The binder covers a surface made mostly of beta strands on a blue (type 1) copper domain-containing protein from Burkholderiaceae. This patch mixes hydrophobic and charged side chains with backbone groups available for hydrogen bonding.

Target sequence: MLPKILFMGTRVIALAIISSSVWAAEPASVRVRLSDGENGRMSLSLSPSKVAAGPVEFTIENESHTMKHEFMIIRWSGSDVALPYYSKTQQVAEDKLKGLQGIEDLNQREIVTARFSLKPGRYLVFCNEPGHYRSAMYSDLIVGPEN

Starting minibinder, 81 residues: MTEREKIEAAIAELEAEAAKHPDEDEGIILLIKVDDKTYVFYLPGKVHVPPTSDDGEFSAKVKHNGRLYHLKVTNGVATIE

The predicted pose of the binder on its target:
Amino acid sequence: MLPKILFMGTRVIALAIISSSVWAAEPASVRVRLSDGENGRMSLSLSPSKVAAGPVEFTIENESHTMKHEFMIIRWSGSDVALPYYSKTQQVAEDKLKGLQGIEDLNQREIVTARFSLKPGRYLVFCNEPGHYRSAMYSDLIVGPEN
Amino acid sequence: MTEREKIEAAIAELEAEAAKHPDEDEGIILLIKVDDKTYVFYLPGKVHVPPTSDDGEFSAKVKHNGRLYHLKVTNGVATIE
């Protein structure tokens, strides 16, 4: 009967230590799925589409069996304002964007993990293969304040 | 330390260093997994952590602040062009 009391006291001390460890900055995790879609509407989806500021780890999967896709990300304040665009190449004008980042030419079925440190704000995530941006291959990511 | 623990420690150091540069030229840390190998790159600083094997092969193209970087691993040796 005496051993039972010793286990109770030890467990209380361990919980305090665990609480300290849990509050360390762990990256938010976002799954990015790039797919060809159907009927001329392509798809770029984010799960989740809202995260806290700080380190964010994207797991980016090109689900296409036939096309390369891209993961481009930029801090962009206006959802109603289209990105600058070159009609001749059918692409977002990347040379007019400050702070644009991304991974080009993700091959068919390729999976890439990328970690970014994101400040609070609204971000646009898109594919810039020719024609894909105008085929709706983009999504918004909302980055809230730090926890 | 395991190789994964070394990679996570290097990531934490790179993130702490990046926090000292709050301007728009923030670097990115890329973790690229091919099979059981993880490759770590920091752009634009061209800092990388060697993979845990000396037989890895891969390549990727990464855009950062209007620049295009070619990441390559040949016989386990990582380079940034």

Every structure and change in binding described here is predicted rather than measured. Each round alters the parent sequence, meaning the best design so far, and is judged against it. Residues belong to the binder unless identified as the target's.

## Round 1

D23 has no lasting target contact, I29 forms a backbone hydrogen bond with target R115, and K61 pairs with the backbone of target E104 while salt-bridging to target D105. Is the predicted effect of D23S+I29W+K61Y on affinity positive, negative, or null?

Strongly negative, so the parent sequence stays. The variant cannot be placed reliably on the target. Added bulk or lost charge could be responsible, but the three substitutions cannot be separated here.

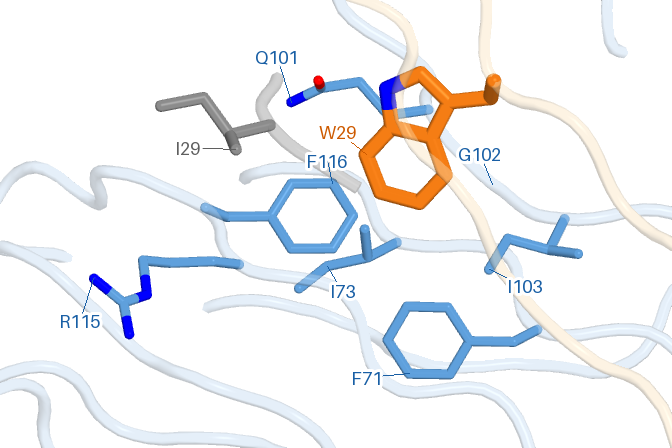
I29W, overlaid on the earlier pose near target I103, R115 and F116, with the old side chain gray, the new one orange and target residues blue. Dashes in these pictures mark polar contacts in a single prediction; the text follows the consensus of the predictions, so the two can differ.

## Round 2

L31 pairs with the backbone of target T113, and L68 rests against target E104. Does L31Y+L68G help or hurt predicted binding?

It hurts, and the pair is dropped. No dependable bound arrangement emerges. Glycine may loosen its strand, or tyrosine may fit poorly.

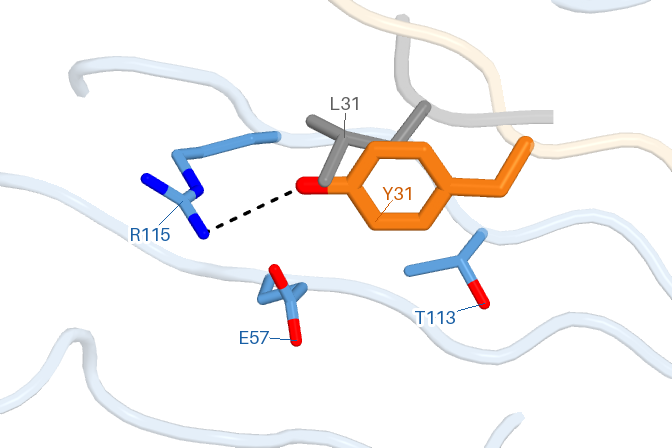
L31Y beside target E57, T113 and R115.

## Round 3

H48 has no regular target partner, and H64 hydrogen-bonds to target Q101. K63 touches target M72, salt-bridges to target E94 and E104, and pairs with the backbone of target G102. How would predicted binding shift with H48F+K63R+H64A?

It would strengthen, and this becomes the parent sequence. R63 keeps lysine's contacts and adds target L100, while L30 reaches target V112. A64 only grazes the target, and F48 remains unengaged. Arginine's broad charged group plausibly suits the two acids, though no substitution earns sole credit.

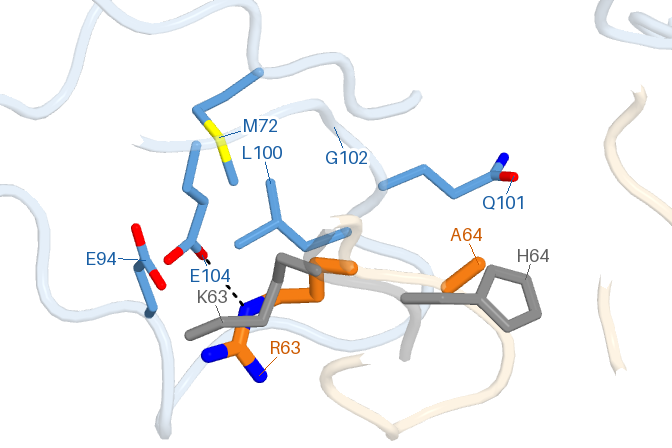
K63R+H64A among target M72, E94, L100, Q101 and E104.

## Round 4

Loop residue I28 lies against target F116. Is the binder predicted to be worse than the parent sequence after I28P?

No, it is predicted to bind better, and P28 is carried forward. Proline still meets target F116, while L30 loses target V112. The contacts do not explain the gain; proline may stiffen the loop in a useful shape.

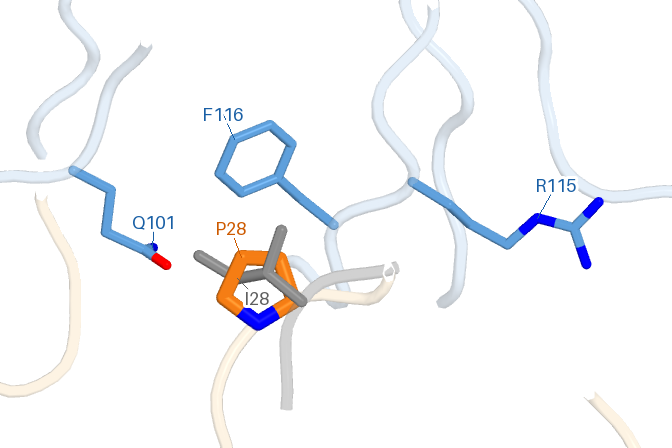
I28P near target Q101, R115 and F116.

## Round 5

Strand residue L30 nestles against target I103 and A114, while K61 engages target E104 and D105. Is the computed effect of L30Y+K61Y on affinity positive, negative, or null?

Negative by a wide margin, and neither is kept. The binder's placement becomes uncertain. Tyrosine might crowd the hydrophobic contact at position 30, and it cannot supply a salt bridge at 61.

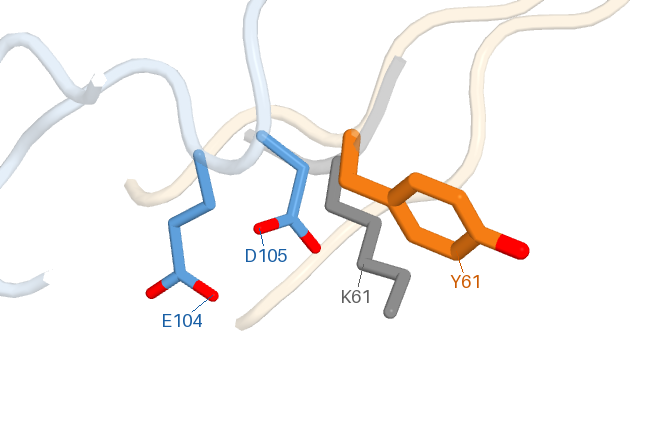
K61Y, overlaid on the earlier pose beside target E104 and D105.

## Round 6

Loop residue I29 bonds to target R115 backbone to backbone. Does I29D help or hurt modelled binding?

It hurts badly, so I29 stays. Although aspartate could in principle attract arginine, no trustworthy complex results. One possibility is that beta-branched isoleucine favors the extended backbone needed for this bond, whereas aspartate does not.

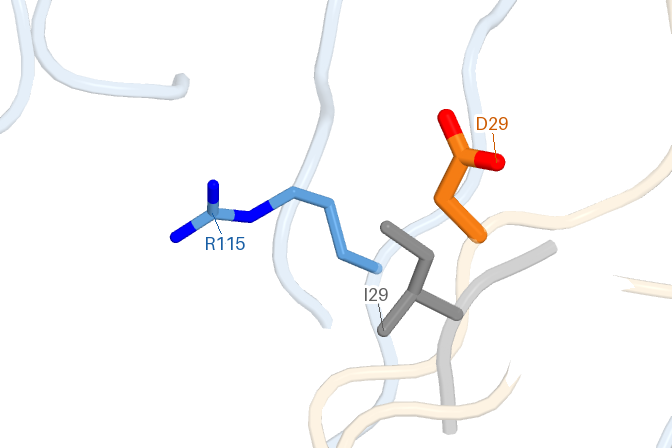
I29D next to target R115.

## Round 7

P28 touches target F116, and L31 both leans on target T113 and pairs with its backbone. How would predicted binding shift if the binder took on P28S+L31F?

It would weaken greatly, and the parent sequence stands. S28 disengages, F31 meets target R115, and K33 takes over the pairing with target T113. Both the E8 salt bridge and the I29 backbone bond to target R115 disappear, suggesting that the strand slips into a poorer alignment.

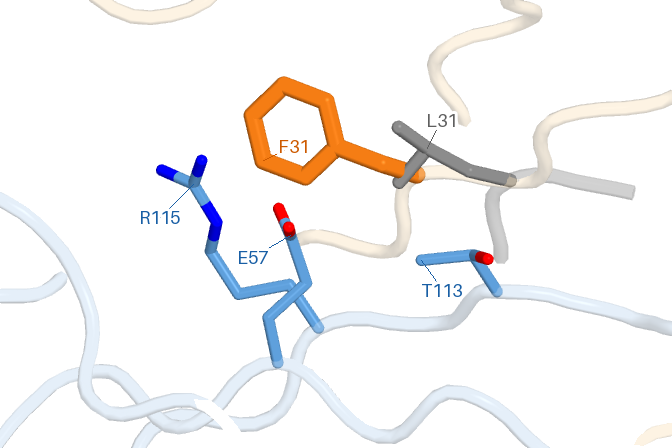
L31F with target E57, T113 and R115.

## Round 8

I29 pairs with target R115, K61 holds target E104 and D105, and L68 now only brushes target E104. Is this a worse binder in the prediction after I29L+K61Q+L68Q?

Yes, it is predicted to bind worse and is set aside. The binder shifts and Q68 gains a hydrogen bond to target E104, but Q61 keeps only its backbone bond, L29 loses its own, and F58 leaves target V112. The losses, including the salt bridge, probably outweigh the gain.

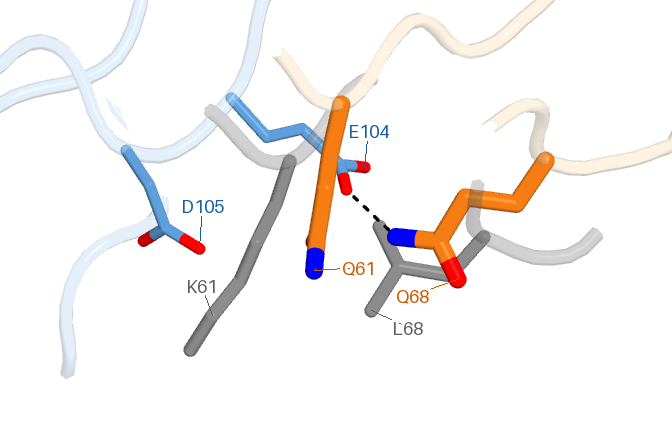
K61Q+L68Q beside target E104 and D105.

## Round 9

The parent sequence still has I29 bonded to the backbone of target R115. Is the expected effect of I29Y on affinity positive, negative, or null?

Negative, so isoleucine remains. Y29 merely skims target R115. As the binder shifts, I11 reaches that arginine, but L30 loses target I103 and F58 loses target V112. Isoleucine's shape seems to matter even though the bond comes from its backbone.

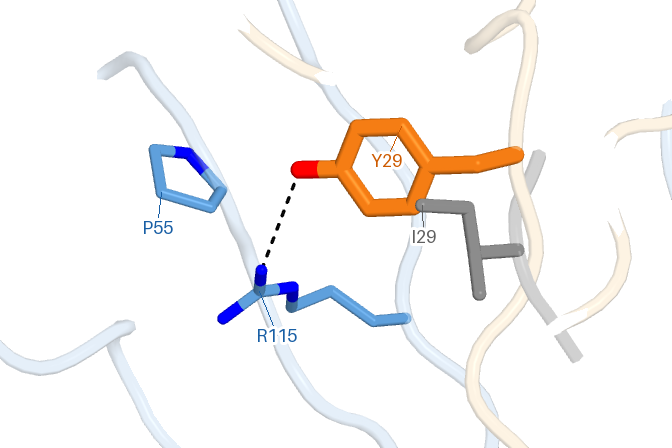
I29Y near target P55 and R115.

## Round 10

K61, on the fourth strand, pairs with target E104 and salt-bridges to target D105. Does K61Y alone help or hurt predicted binding?

It hurts severely, and K61 is retained. No reliable placement is found, so this substitution could by itself account for rounds 1 and 5. Every replacement tried here removes a positive charge beside two target acids, which is a likely cause.

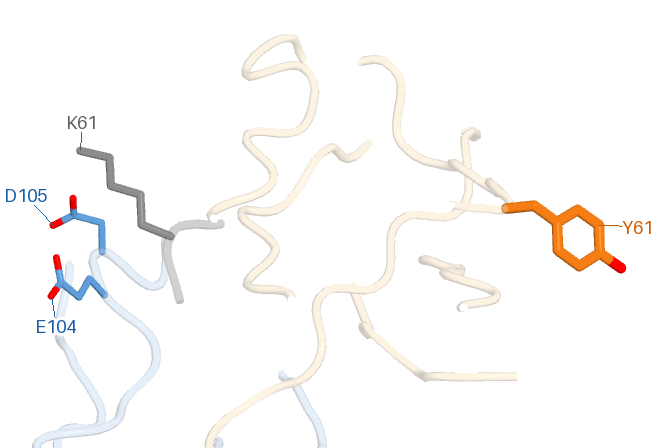
K61Y, superimposed on the earlier pose near target E104 and D105.

## Round 11

Neither P50 on the third strand nor A60 on the fourth makes a consistent target contact. How would predicted binding shift with P50E+A60H?

It would strengthen greatly, giving a new parent sequence. The binder docks differently, with E50 paired to the backbone of target T113 and H60 against target V112. F48 now pairs with target R115, and V47 touches target F116. Proline lacks a backbone NH, so replacing it may free the third strand to pair with the target, although histidine's share is not isolated.

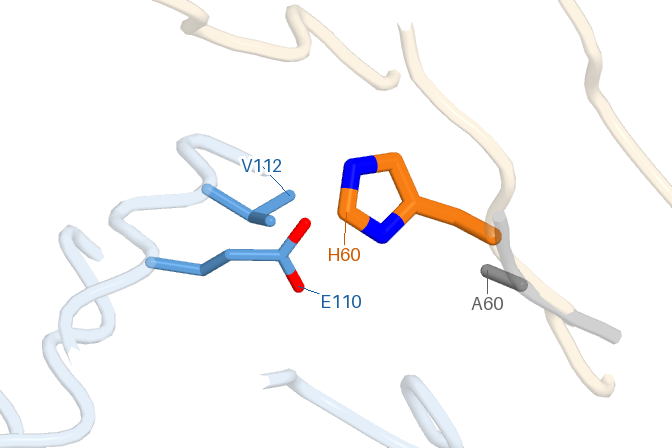
A60H near target E110 and V112, with the old binder overlaid on the new pose.

## Round 12

I32 on the first strand has no firm target contact, while K46 on the third lightly touches target R115 and S117. Is the binder expected to be worse after I32K+K46A?

Yes, predicted binding is weaker, and both are discarded. The pose shifts: A46 and F48 meet target F116 and V47 pairs with target R115, but H60 loses target V112. The altered alignment may fit less well, or K32 may disturb the binder's own packing.

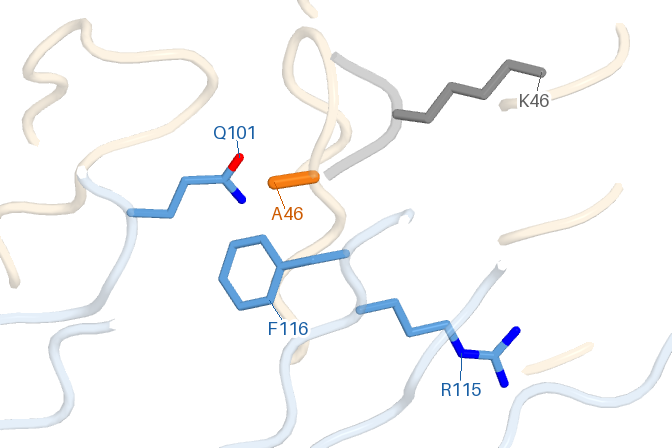
K46A near target Q101, R115 and F116, with the old binder overlaid on the new pose.

## Round 13

Helix residue A9 has no stable target partner. R63 bridges target E94 and E104, touches target L100 and Q101, and pairs with target G102. Is the modelled effect of A9T+R63L on affinity positive, negative, or null?

Sharply negative, leaving the parent sequence unchanged. In a different pose, L63 keeps the backbone bond and lies against target M72, L100 and Q101, but both salt bridges vanish. Lost charge is the likelier cause, though T9 could act indirectly.

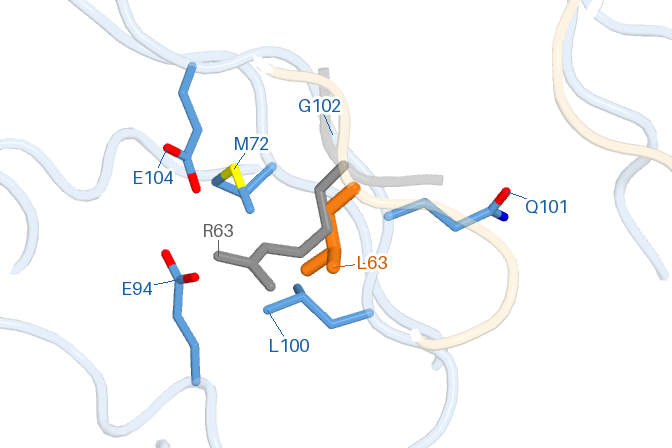
R63L among target M72, E94, L100, Q101 and E104.

## Round 14

Helix residue I11 rests on target R115, and V47 on target F116. Does I11D+V47M help or hurt computed binding?

It hurts greatly and is not kept. D11 disengages and the binder shifts. M47 touches target I103 as well as target F116, and K46 and H60 also gain contacts. Losing isoleucine's packing along the arginine may cost more than these additions return.

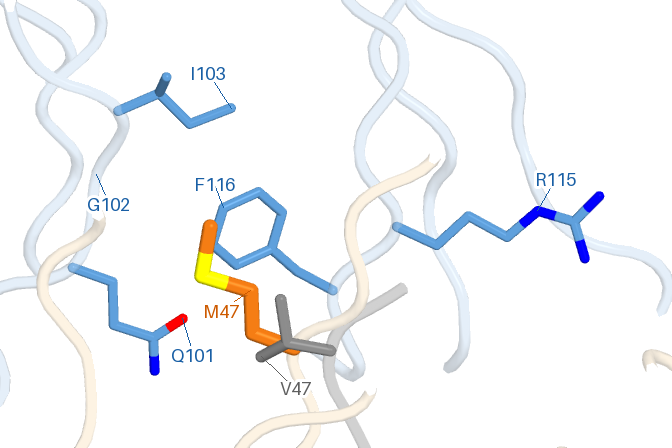
V47M near target I103, R115 and F116.

## Round 15

K33 on the first strand makes no persistent target contact, while V47 sits against target F116. How would predicted binding shift after K33N+V47P?

It would weaken dramatically, so the parent sequence holds. The binder docks differently, with neither new residue engaged. Proline probably disrupts the strand that pairs with the target, although N33 may contribute.

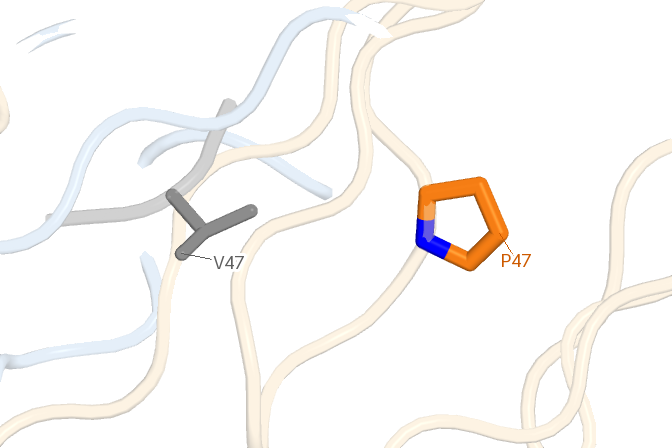
V47P, with the old binder overlaid on the new pose and no target residue near enough to draw.

## Round 16

V34 on the first strand lacks a regular target contact. F48 lies along target R115 and bonds to its backbone. Is the binder predicted to be worse after V34S+F48Y?

Yes, much worse, and the pair is rejected. The pose shifts, and neither S34 nor Y48 holds the target. Serine may weaken the fold, or tyrosine's hydroxyl may be hard to accommodate; the contacts cannot distinguish these.

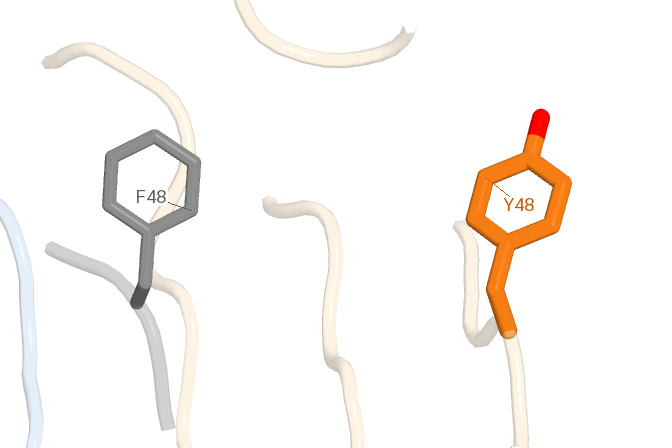
F48Y, with the old binder overlaid on the new pose and no target residue within drawing range.

## Round 17

Helix residue E13 has no sustained target contact, and H60 touches target V112. Is the predicted effect of E13K+H60Y on affinity positive, negative, or null?

Strongly negative, so neither carries forward. Y60 reaches target L106, E110 and V112, but in a different pose, while K13 stays unengaged. The larger ring or the charge reversal may disfavor the previous arrangement.

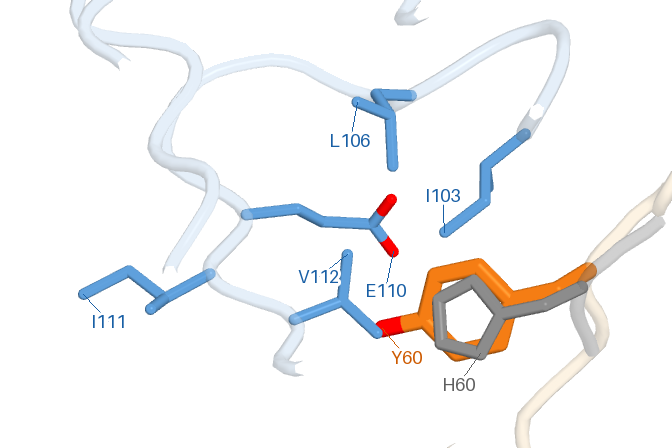
H60Y among target I103, L106, E110 and V112.

## Round 18

E50 pairs with the backbone of target T113, and H60 rests on target V112. Does E50Y+H60Q help or hurt predicted binding?

It helps, and both enter the parent sequence. In a shifted pose, Y50 keeps the backbone bond, lies against target E57, T113 and R115, and hydrogen-bonds to both charged residues. Q60 touches target I103 and V112 and bonds to the backbone of target E104. Each combines packing with hydrogen bonding, so either could supply the gain.

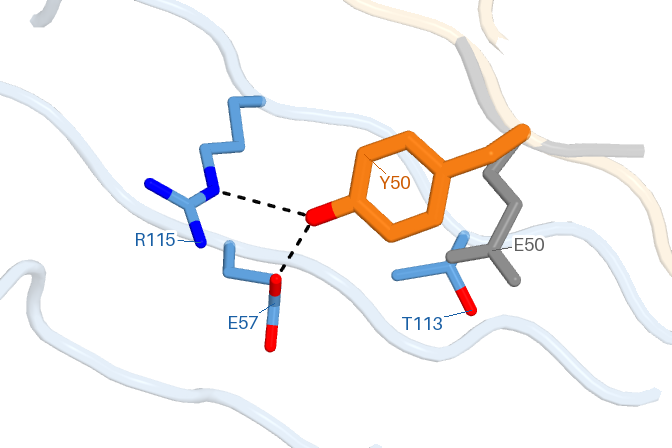
E50Y beside target E57, T113 and R115.

## Round 19

V47 contacts target F116, while F48 both pairs with and leans on target R115. How would predicted binding shift with V47E+F48T?

It would weaken, and the parent sequence is kept. E47 still meets target F116 and T48 preserves the backbone bond, but the binder shifts, packing against target R115 is lost, and R63 leaves target Q101. Removing the ring and putting a charge beside a hydrophobic residue are both plausible costs.

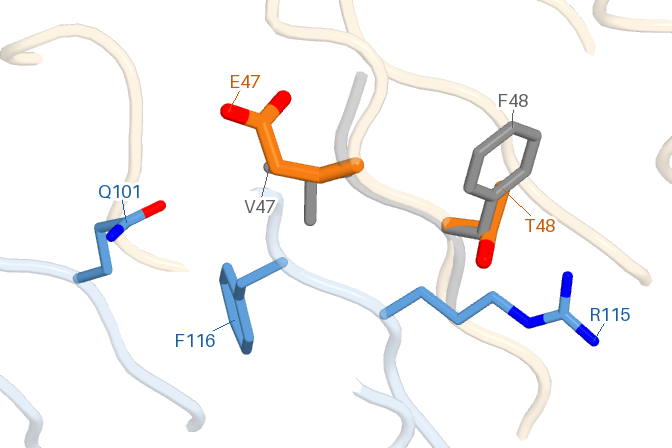
V47E+F48T near target Q101, R115 and F116, with the old binder overlaid on the new pose.

## What the predictions favor

The best design comes from round 18 and differs from the start by I28P+H48F+P50Y+A60Q+K63R+H64A. It is predicted to bind far better than the starting binder, with a confidently modelled interface.

Final sequence: MTEREKIEAAIAELEAEAAKHPDEDEGPILLIKVDDKTYVFYLPGKVFVYPTSDDGEFSQKVRANGRLYHLKVTNGVATIE

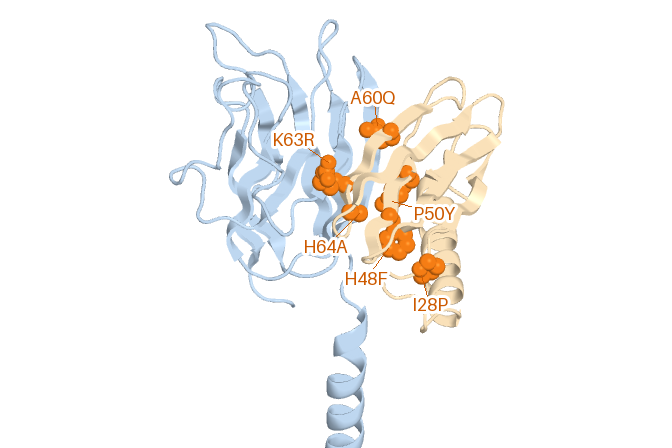
The whole final complex, with the target pale blue, the binder pale orange and side chains that differ from the start as orange spheres.

The predictions favor backbone pairing with two stretches of the target: F48 and Y50 with target R115 and T113, and K61 and R63 with target E104 and G102.

On the third strand, they favor a compact hydrophobic residue at 47 against target F116, phenylalanine at 48, and a hydrogen-bonding aromatic at 50. The helix supports this side, with I11 against target R115 and salt bridges from R4 to target E57 and from E8 to target R115. On the fourth strand, they favor a neutral, polar glutamine at 60 and positive charges at 61 and 63, facing target D105, E94 and E104. Between these, V62 rests on target I103.

The predictions disfavor proline in the pairing strand, loss of either positive charge, and acids in place of I11 or V47, although most of these preferences are inferred from combined substitutions. Extra contacts alone are a poor guide, since several variants gain them while their predicted binding falls.